Changes to a nanobody directed at a Roadblock/LAMTOR2 domain-containing protein

The target is a Roadblock/LAMTOR2 domain-containing protein: MRDRLMQDILEHEGIQWVALIGPDALPIANAPDNPDAEAIVANWHGLDFLASETPAKMMIRTNEAILLSNRVDENRILLAVASQAVNVGSARSVLQDAAARILDLP

The starting nanobody, numbered sequentially rather than by an antibody scheme: EVQLVESGGGLVQPGGSLTLSCAASGFTVSDYNMAWYRQAPGKKRELVAAIYIDGSTFYMDSVKGRFTISRDNAKNSVYLQMNSLRAEDTAVYYCARLNIDNPLYVSWGQGTLVTVSS

Computed backbone of the complex, before any changes:
């Protein structure tokens, strides 16, 4: 269940929001549900997360947050917004595990 | 205080053009990613176009080649030039400031109505 996998990511201490981003860089799912999800993702359209030359995993630290991404496949990426206090190593591991499990779903 | 004030909406025939303006105060538009969204009756708000700090742009597929987003740093304003308008472009258009420090926060204008009808 993709929704359950999204909730499992959110249970990690420090992860505040997560989205599965699909073709055309549009959010397919997000947790918790945020009516501004498209705007939040729009900050990252300039990075072109789906381009083949873009790294499969990215981290961006801002003044107030850490953003983590993990490519699922050619057409889908997980993006998480986390607090500055997040344990990056374990948050990265949770995202990587979730991306692999989403890829295995029928 | 962050404010975004949209203007330029109105009634236009199919195939016509409009320019929307977003006057910003309380911040410098070139320091933020800026976007236009629209919401048609009974639909979710959708991203139309974005202009990023580095000047690169994004457009939704249905408006590519018809709409152009731009900014004027001297006037602290963002624009959406809309050409070849279609009935499906009818919506309230919103200017948005995207927060690069905390991406979960978005600032919105009040919106300006665009009606495309014969």
């Amino acid at each position: 269940m993709r929704d359950r996998l999204m909730q499992d990511i959110l249970e990690h201490e420090g992860i505040q929001w997560v989205a599965l981003i699909g073709p055309d860089a549009l959010p397919i799912a997000n947790a918790p549900d945020n009516p501004d999800a498209e705007a939040i993702v729009a900050n990252w359209h300039g990075l072109d997360f789906l381009a083949s030359e873009t790294p499969a995993k990215m981290m961006i630290r801002t003044n107030e947050a850490i953003l983590l991404s993990n490519r699922v496949d050619e057409n889908r990426i997980l993006l998480a917004v986390a607090s500055q206090a997040v344990n990056v190593g374990s948050a990265r591991s949770v995202l990587q595990d979730a991306a692999a499990r989403i890829l295995d779903l029928p | 205080e962050v404010q975004l004030v949209e203007s330029g909406g109105g009634l236009v025939q199919p195939g016509g053009s409009l320019t929307l303006s977003c006057a910003a105060s309380g911040f410098t538009v070139s320091d933020y990613n800026m976007a236009w969204y629209r919401q048609a009756p009974g639909k979710k708000r959708e991203l139309v176009a974005a202009i990023y700090i580095d000047g690169s742009t994004f457009y939704m597929d249905s408006v590519k080649g018809r709409f152009t987003i731009s900014r004027d740093n001297a006037k602290n304003s963002v624009y959406l030039q809309m050409n070849s308008l279609r009935a499906e472009d009818t919506a309230v258009y919103y200017c948005a400031r995207l927060n690069i420090d905390n991406p979960l926060y978005v600032s919105w204008g009040q919106g300006t109505l665009v009606t495309v009808s014969s």

All structures and binding outcomes here are computed predictions, not measurements.

Trial 1. Assuming the binder acquires glycine in place of Asn33 and alanine in place of Pro103, the complex is predicted to be less stable. Asn33 in CDR1 hydrogen-bonds to target Asn43, while Pro103 in CDR3 rests against target Ala65, Leu67 and Val81. Both changes trim away contacting atoms, so either could be responsible, but the variant cannot be placed reliably on the target. The starting design remains the baseline.

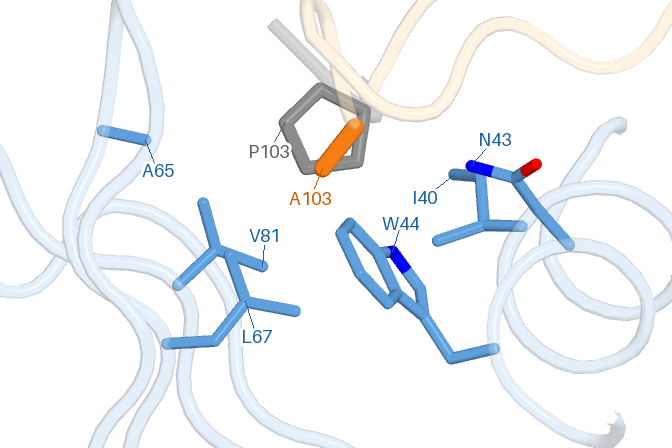
Alanine in place of binder Pro103, with the old side chain gray, the new one orange and target residues, including Ala65, Leu67 and Val81, blue. These views use one predicted model apiece and draw its polar contacts as dashes; only those that persist from model to model count as bonds in the text.

Trial 2. With lysine in place of Val106, the predicted verdict is worsened binding. This CDR3 valine lies against target Asp36 and Ala39. Lysine might seem a natural partner for the aspartate, but no dependable binding geometry emerges, and the spot may prefer a compact nonpolar group.

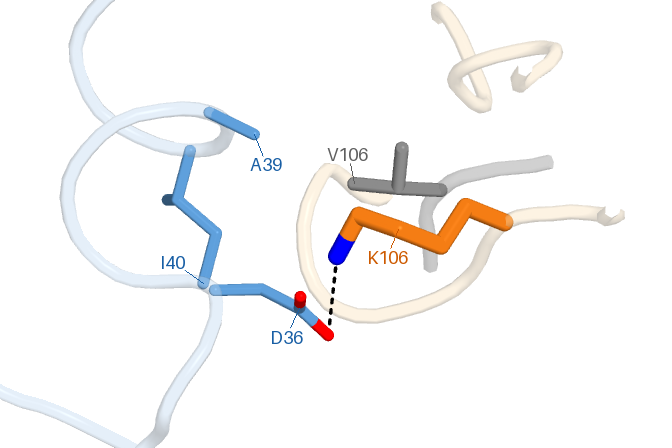
Lysine in place of binder Val106, with target Asp36, Ala39 and Ile40.

Trial 3. Upon putting aspartate in place of both Asn33 and Asn99, the complex is expected to form less readily. Target Asn43 hydrogen-bonds to the first in the baseline and only grazes the second, in CDR3. The new contacts are uncertain, but aspartate adds charge and lacks the amide's hydrogen-bond donor, which may matter at position 33.

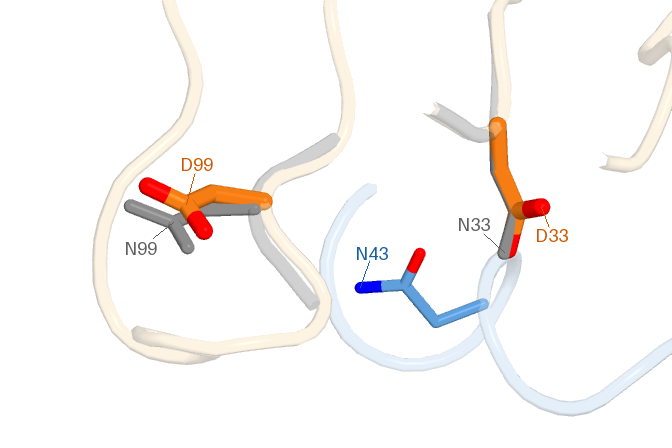
Aspartate in place of binder Asn33 and Asn99, laid onto the baseline's pose beside target Asn43.

Trial 4. If lysine goes in place of Leu98 and phenylalanine in place of Pro103, the nanobody is predicted to bind worse. Leu98 in CDR3 covers Ala39, Ala42 and Asn43 on a target helix. A charge there could be costly to bury, and a large ring could crowd the proline's niche, though the variant's placement is too uncertain to check either idea.

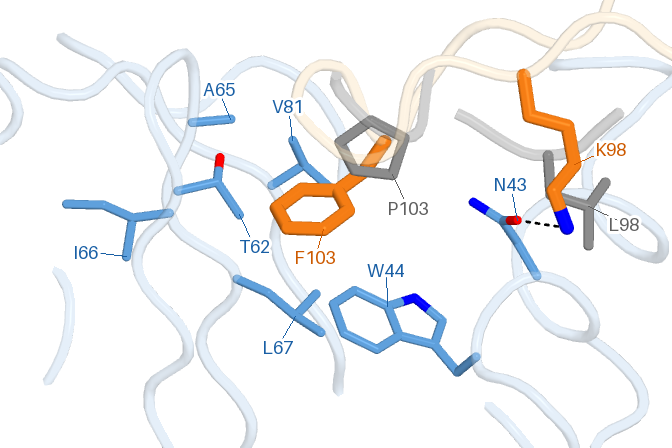
Lysine in place of binder Leu98 and phenylalanine in place of Pro103, with target residues including Asn43, Leu67 and Val81.

Trial 5. Next come phenylalanine in place of Tyr52, aspartate in place of Phe58 and leucine in place of Ile100, and the predicted call is reduced binding. In CDR2, Tyr52 hydrogen-bonds to the backbone of target Ala42, and Phe58 leans on target His45. Ile100 in CDR3 only brushes target Asn43 and Thr62. Losing the hydroxyl at 52 or the ring at 58 could explain the result, but there is no trustworthy structure to inspect.

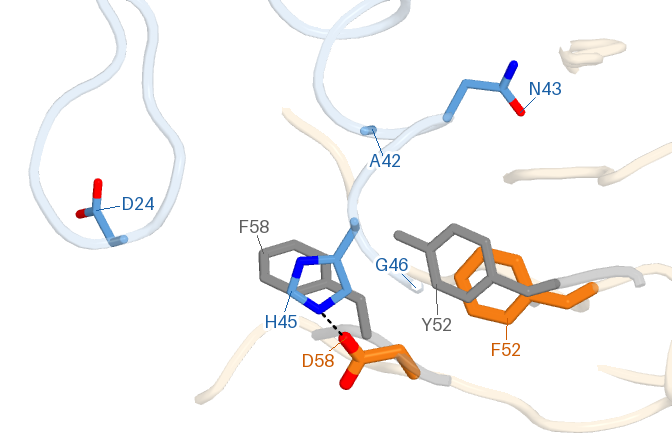
Phenylalanine in place of binder Tyr52 and aspartate in place of Phe58, with target residues including Ala42 and His45.

Trial 6. Assuming the binder takes isoleucine in place of Leu98, the computed complex is less stable. The variant has no well-defined position on the target. Since isoleucine keeps leucine's size and nonpolar character but branches nearer the backbone, the fit against target Ala39 and Ala42 probably depends on shape.

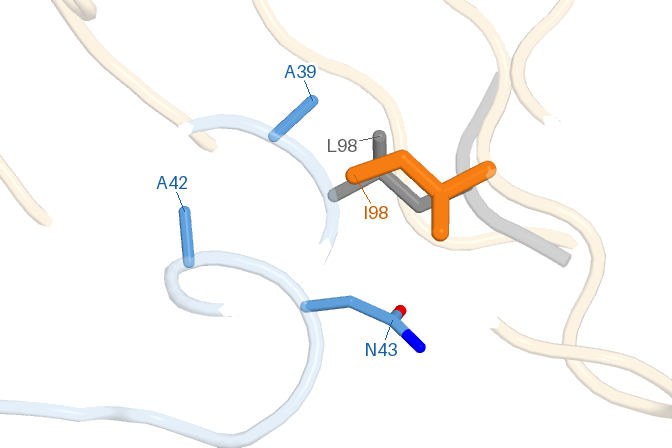
Isoleucine in place of binder Leu98, with target Ala39, Ala42 and Asn43.

Trial 7. For threonine in place of Ile53 and aspartate in place of Asn99, the predicted verdict is improved binding. Position 53 in CDR2 makes no consistent target contact before or after. Position 99 goes from grazing target Asn43 to making a backbone hydrogen bond with it. Binder Asp101 loses its packing and close like-charge approach to target Glu64, and binder Pro103 leaves target Leu67. The new bond and eased repulsion may help, though neither change is tested alone. Both enter the baseline, and the result casts suspicion on Asp33 in trial 3.

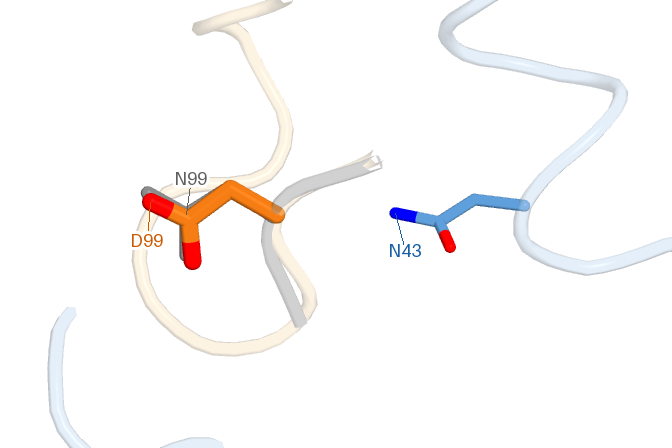
Aspartate in place of binder Asn99, with target Asn43.

Trial 8. Upon putting leucine in place of Phe58 and isoleucine in place of Asp101, the complex is predicted to form far less readily. Asp101 in CDR3 grips a target loop, hydrogen-bonding to Asn63 and, through its backbone, to Thr62 and Glu64. No convincing bound arrangement emerges. Isoleucine's side chain cannot hydrogen-bond, but removing the ring beside target His45 may also contribute.

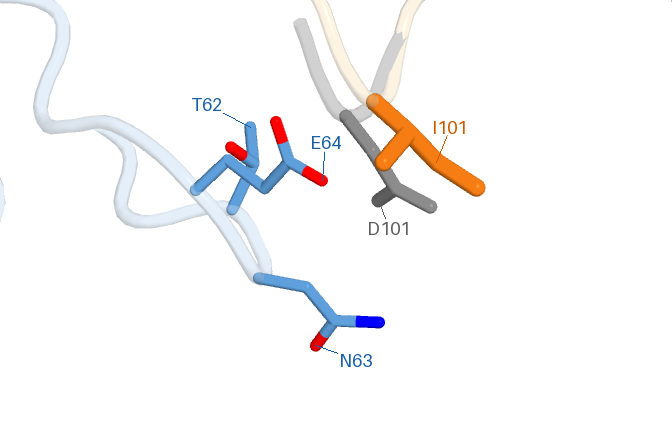
Isoleucine in place of binder Asp101, with target Thr62, Asn63 and Glu64.

Trial 9. If proline goes in place of Ile100, the nanobody is predicted to bind better. The baseline's isoleucine sits against target Trp44, whereas proline only skims Asn43, Trp44 and Thr62. Binder Tyr37 stops packing against target Glu38, and target Asn43 loses both its packing with Leu98 and its bond to Asp99. These contacts do not explain the gain; perhaps proline stiffens CDR3 in a useful shape. The change joins the baseline.

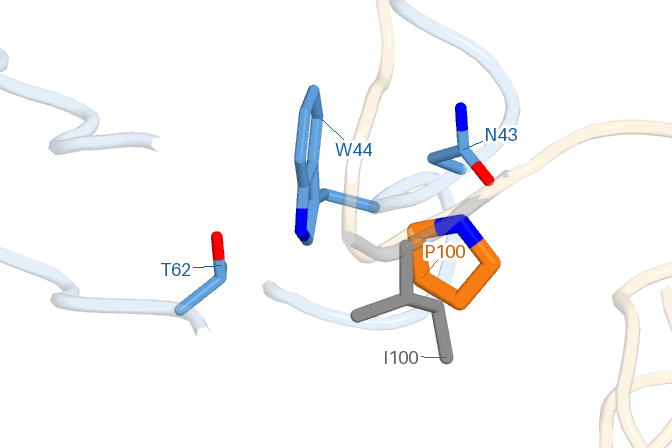
Proline in place of binder Ile100, with target Asn43, Trp44 and Thr62.

Trial 10. Next come tyrosine in place of Asn102, isoleucine in place of Pro103 and tryptophan in place of Leu104, and the predicted call is greatly reduced binding. In the baseline's CDR3, Asn102 meets target Glu64, Pro103 now meets Trp44 and Val81, and Leu104 nestles among Trp17, Ile40 and Val81. Three larger side chains may overfill this surface, although their contacts cannot be assigned reliably.

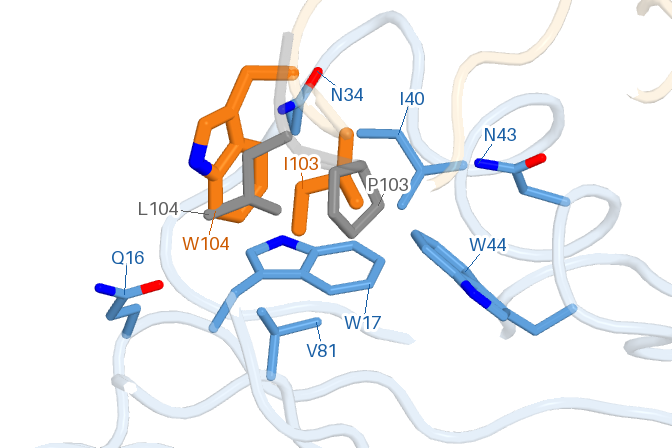
Isoleucine in place of binder Pro103 and tryptophan in place of Leu104, with target residues including Trp17, Ile40, Trp44 and Val81.

Trial 11. Assuming the binder acquires serine in place of Leu104, the complex is expected to be far less stable. Modelling gives no firm placement, but this single change isolates the leucine's importance. Small, polar serine presumably cannot cover the hydrophobic patch of target Trp17, Ile40 and Val81.

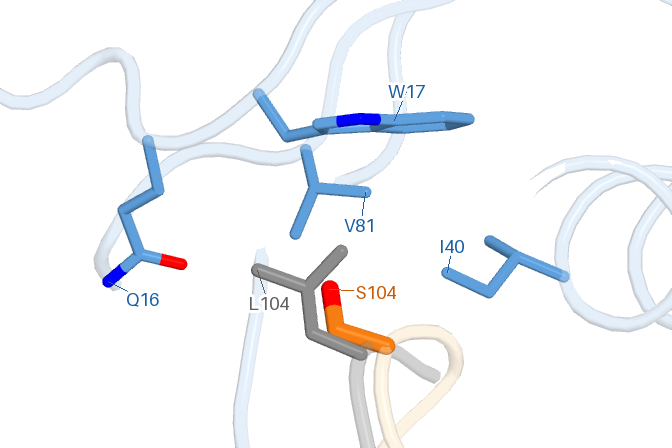
Serine in place of binder Leu104, with target Gln16, Trp17, Ile40 and Val81.

Trial 12. With tyrosine in place of Asp101 and valine in place of Pro103, the computed verdict is much worse binding. Valine keeps the contacts with target Trp44 and Val81. Tyrosine, however, only grazes the target loop from Thr62 to Ala65, giving up the hydrogen bonds to Thr62 and Asn63. That loss is the likelier cause, and the return of binder Asp99's backbone bond to target Asn43 does not compensate.

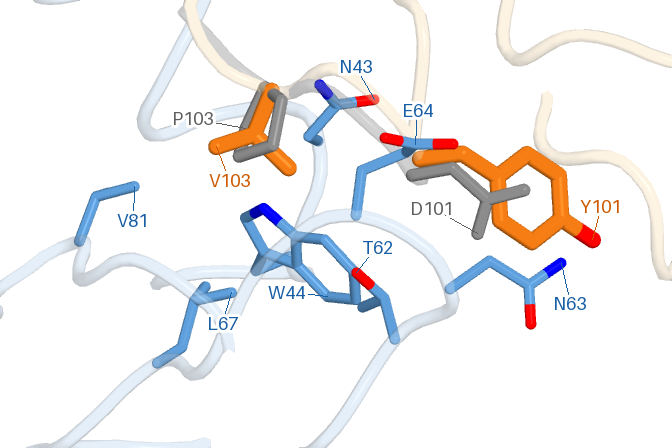
Tyrosine in place of binder Asp101 and valine in place of Pro103, with target residues including Trp44, Thr62, Asn63 and Val81.

Trial 13. Upon putting serine in place of Asp31 and tyrosine in place of Phe58, the complex is predicted to form about as readily. Neither residue at 31, in CDR1, holds a target contact, and tyrosine lies against target His45 as phenylalanine does. The added hydroxyl seems tolerated, but the baseline stays unchanged.

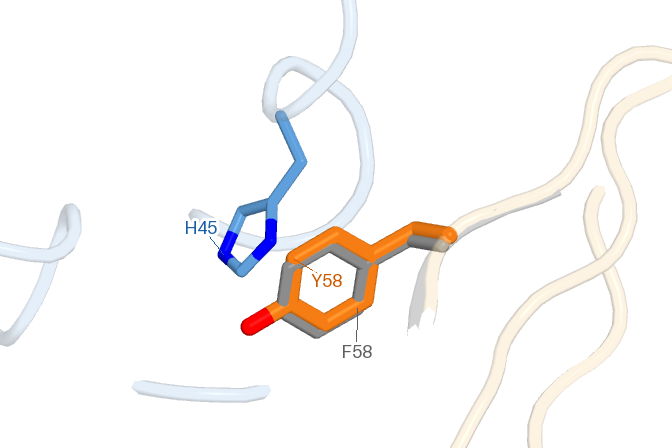
Tyrosine in place of binder Phe58, with target His45.

Trial 14. If glutamine goes in place of Asn33, the nanobody is expected to bind far worse. Glutamine keeps the amide but carries it one methylene farther out. The resulting geometry is unresolved, yet the outcome suggests that the hydrogen bond to target Asn43 needs asparagine's shorter reach.

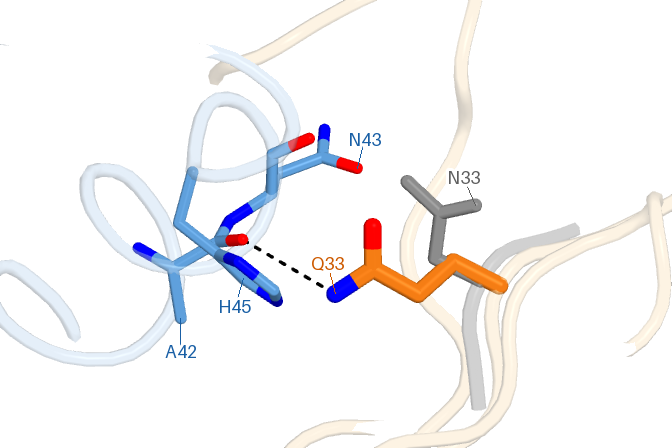
Glutamine in place of binder Asn33, with target Ala42, Asn43 and His45.

Trial 15. Next come methionine in place of Phe58 and tyrosine in place of Val106, and the predicted call is sharply reduced binding. One change removes the ring beside target His45, and the other adds bulk where valine meets target Asp36 and Ala39. Either could hurt, and the modelled complex is too uncertain to distinguish them.

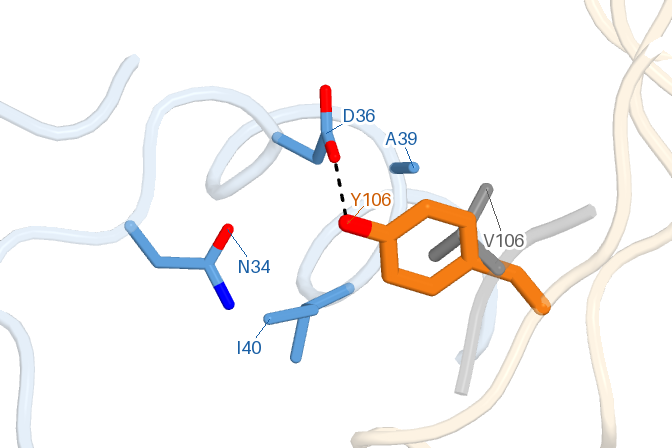
Tyrosine in place of binder Val106, with target Asn34, Asp36, Ala39 and Ile40.

Trial 16. Assuming the binder acquires serine in place of Asp54, tyrosine in place of Phe58 and aspartate in place of Tyr105, the complex is predicted to be more stable. The ring at 58 stays against target His45, while positions 54 in CDR2 and 105 in CDR3 have no persistent target contact in either design, so the contacts leave the gain unexplained. Tyr58 also appears in the neutral trial 13, hinting that the other changes act indirectly. All three are kept.

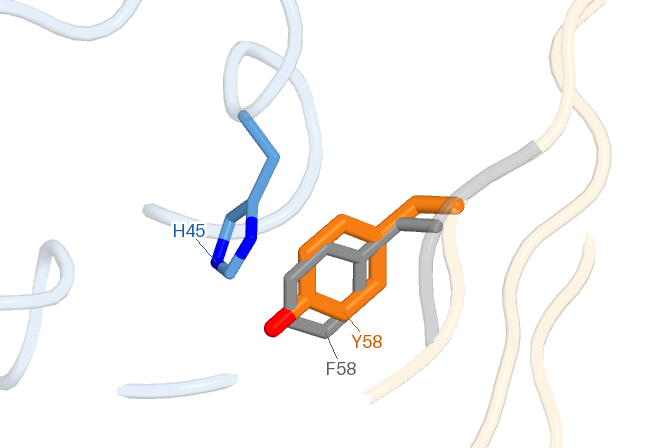
Tyrosine in place of binder Phe58, beside target His45.

The best design comes from trial 16 and carries Thr53, Ser54, Tyr58, Asp99, Pro100 and Asp105. It is predicted to bind far better than the start, with moderate confidence in the modelled interface.

Its sequence is: EVQLVESGGGLVQPGGSLTLSCAASGFTVSDYNMAWYRQAPGKKRELVAAIYTSGSTYYMDSVKGRFTISRDNAKNSVYLQMNSLRAEDTAVYYCARLDPDNPLDVSWGQGTLVTVSS

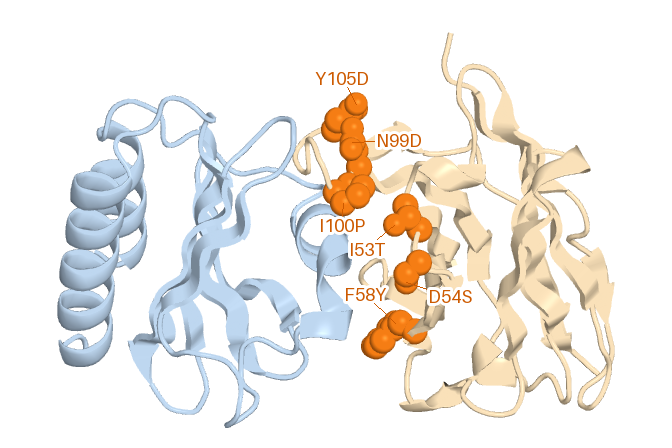
The whole final complex, with the target pale blue, the binder pale orange and side chains that differ from the start as orange spheres.

The predictions favor a binder whose CDR3 fits the target's nonpolar surfaces closely: Leu98 against Ala39 and Ala42, Pro103 against Trp44 and Val81, Leu104 among Trp17, Ile40 and Val81, and compact Val106 beside Asp36 and Ala39. Single changes support both leucines and the valine, whereas Pro103 is only ever changed alongside other residues.

They also favor short polar side chains, with Asn33 bonding to target Asn43 and Asp101 to the target loop at Thr62 and Asn63. In CDR2, the best design keeps Tyr52 bonded to the backbone of target Ala42 and an aromatic ring at 58 against His45. Its framework, untested here, adds Tyr37 against target Ala39, plus an Arg45 salt bridge and a Trp108 hydrogen bond to target Asp36.

The changes to avoid are altered reach at binder position 33, different branching at 98, a small polar group at 104, lysine at 106 and, less certainly, bulkier residues from 101 to 104. The predicted gains come from preserving the main contacts while adjusting their neighbors, most clearly with proline at 100.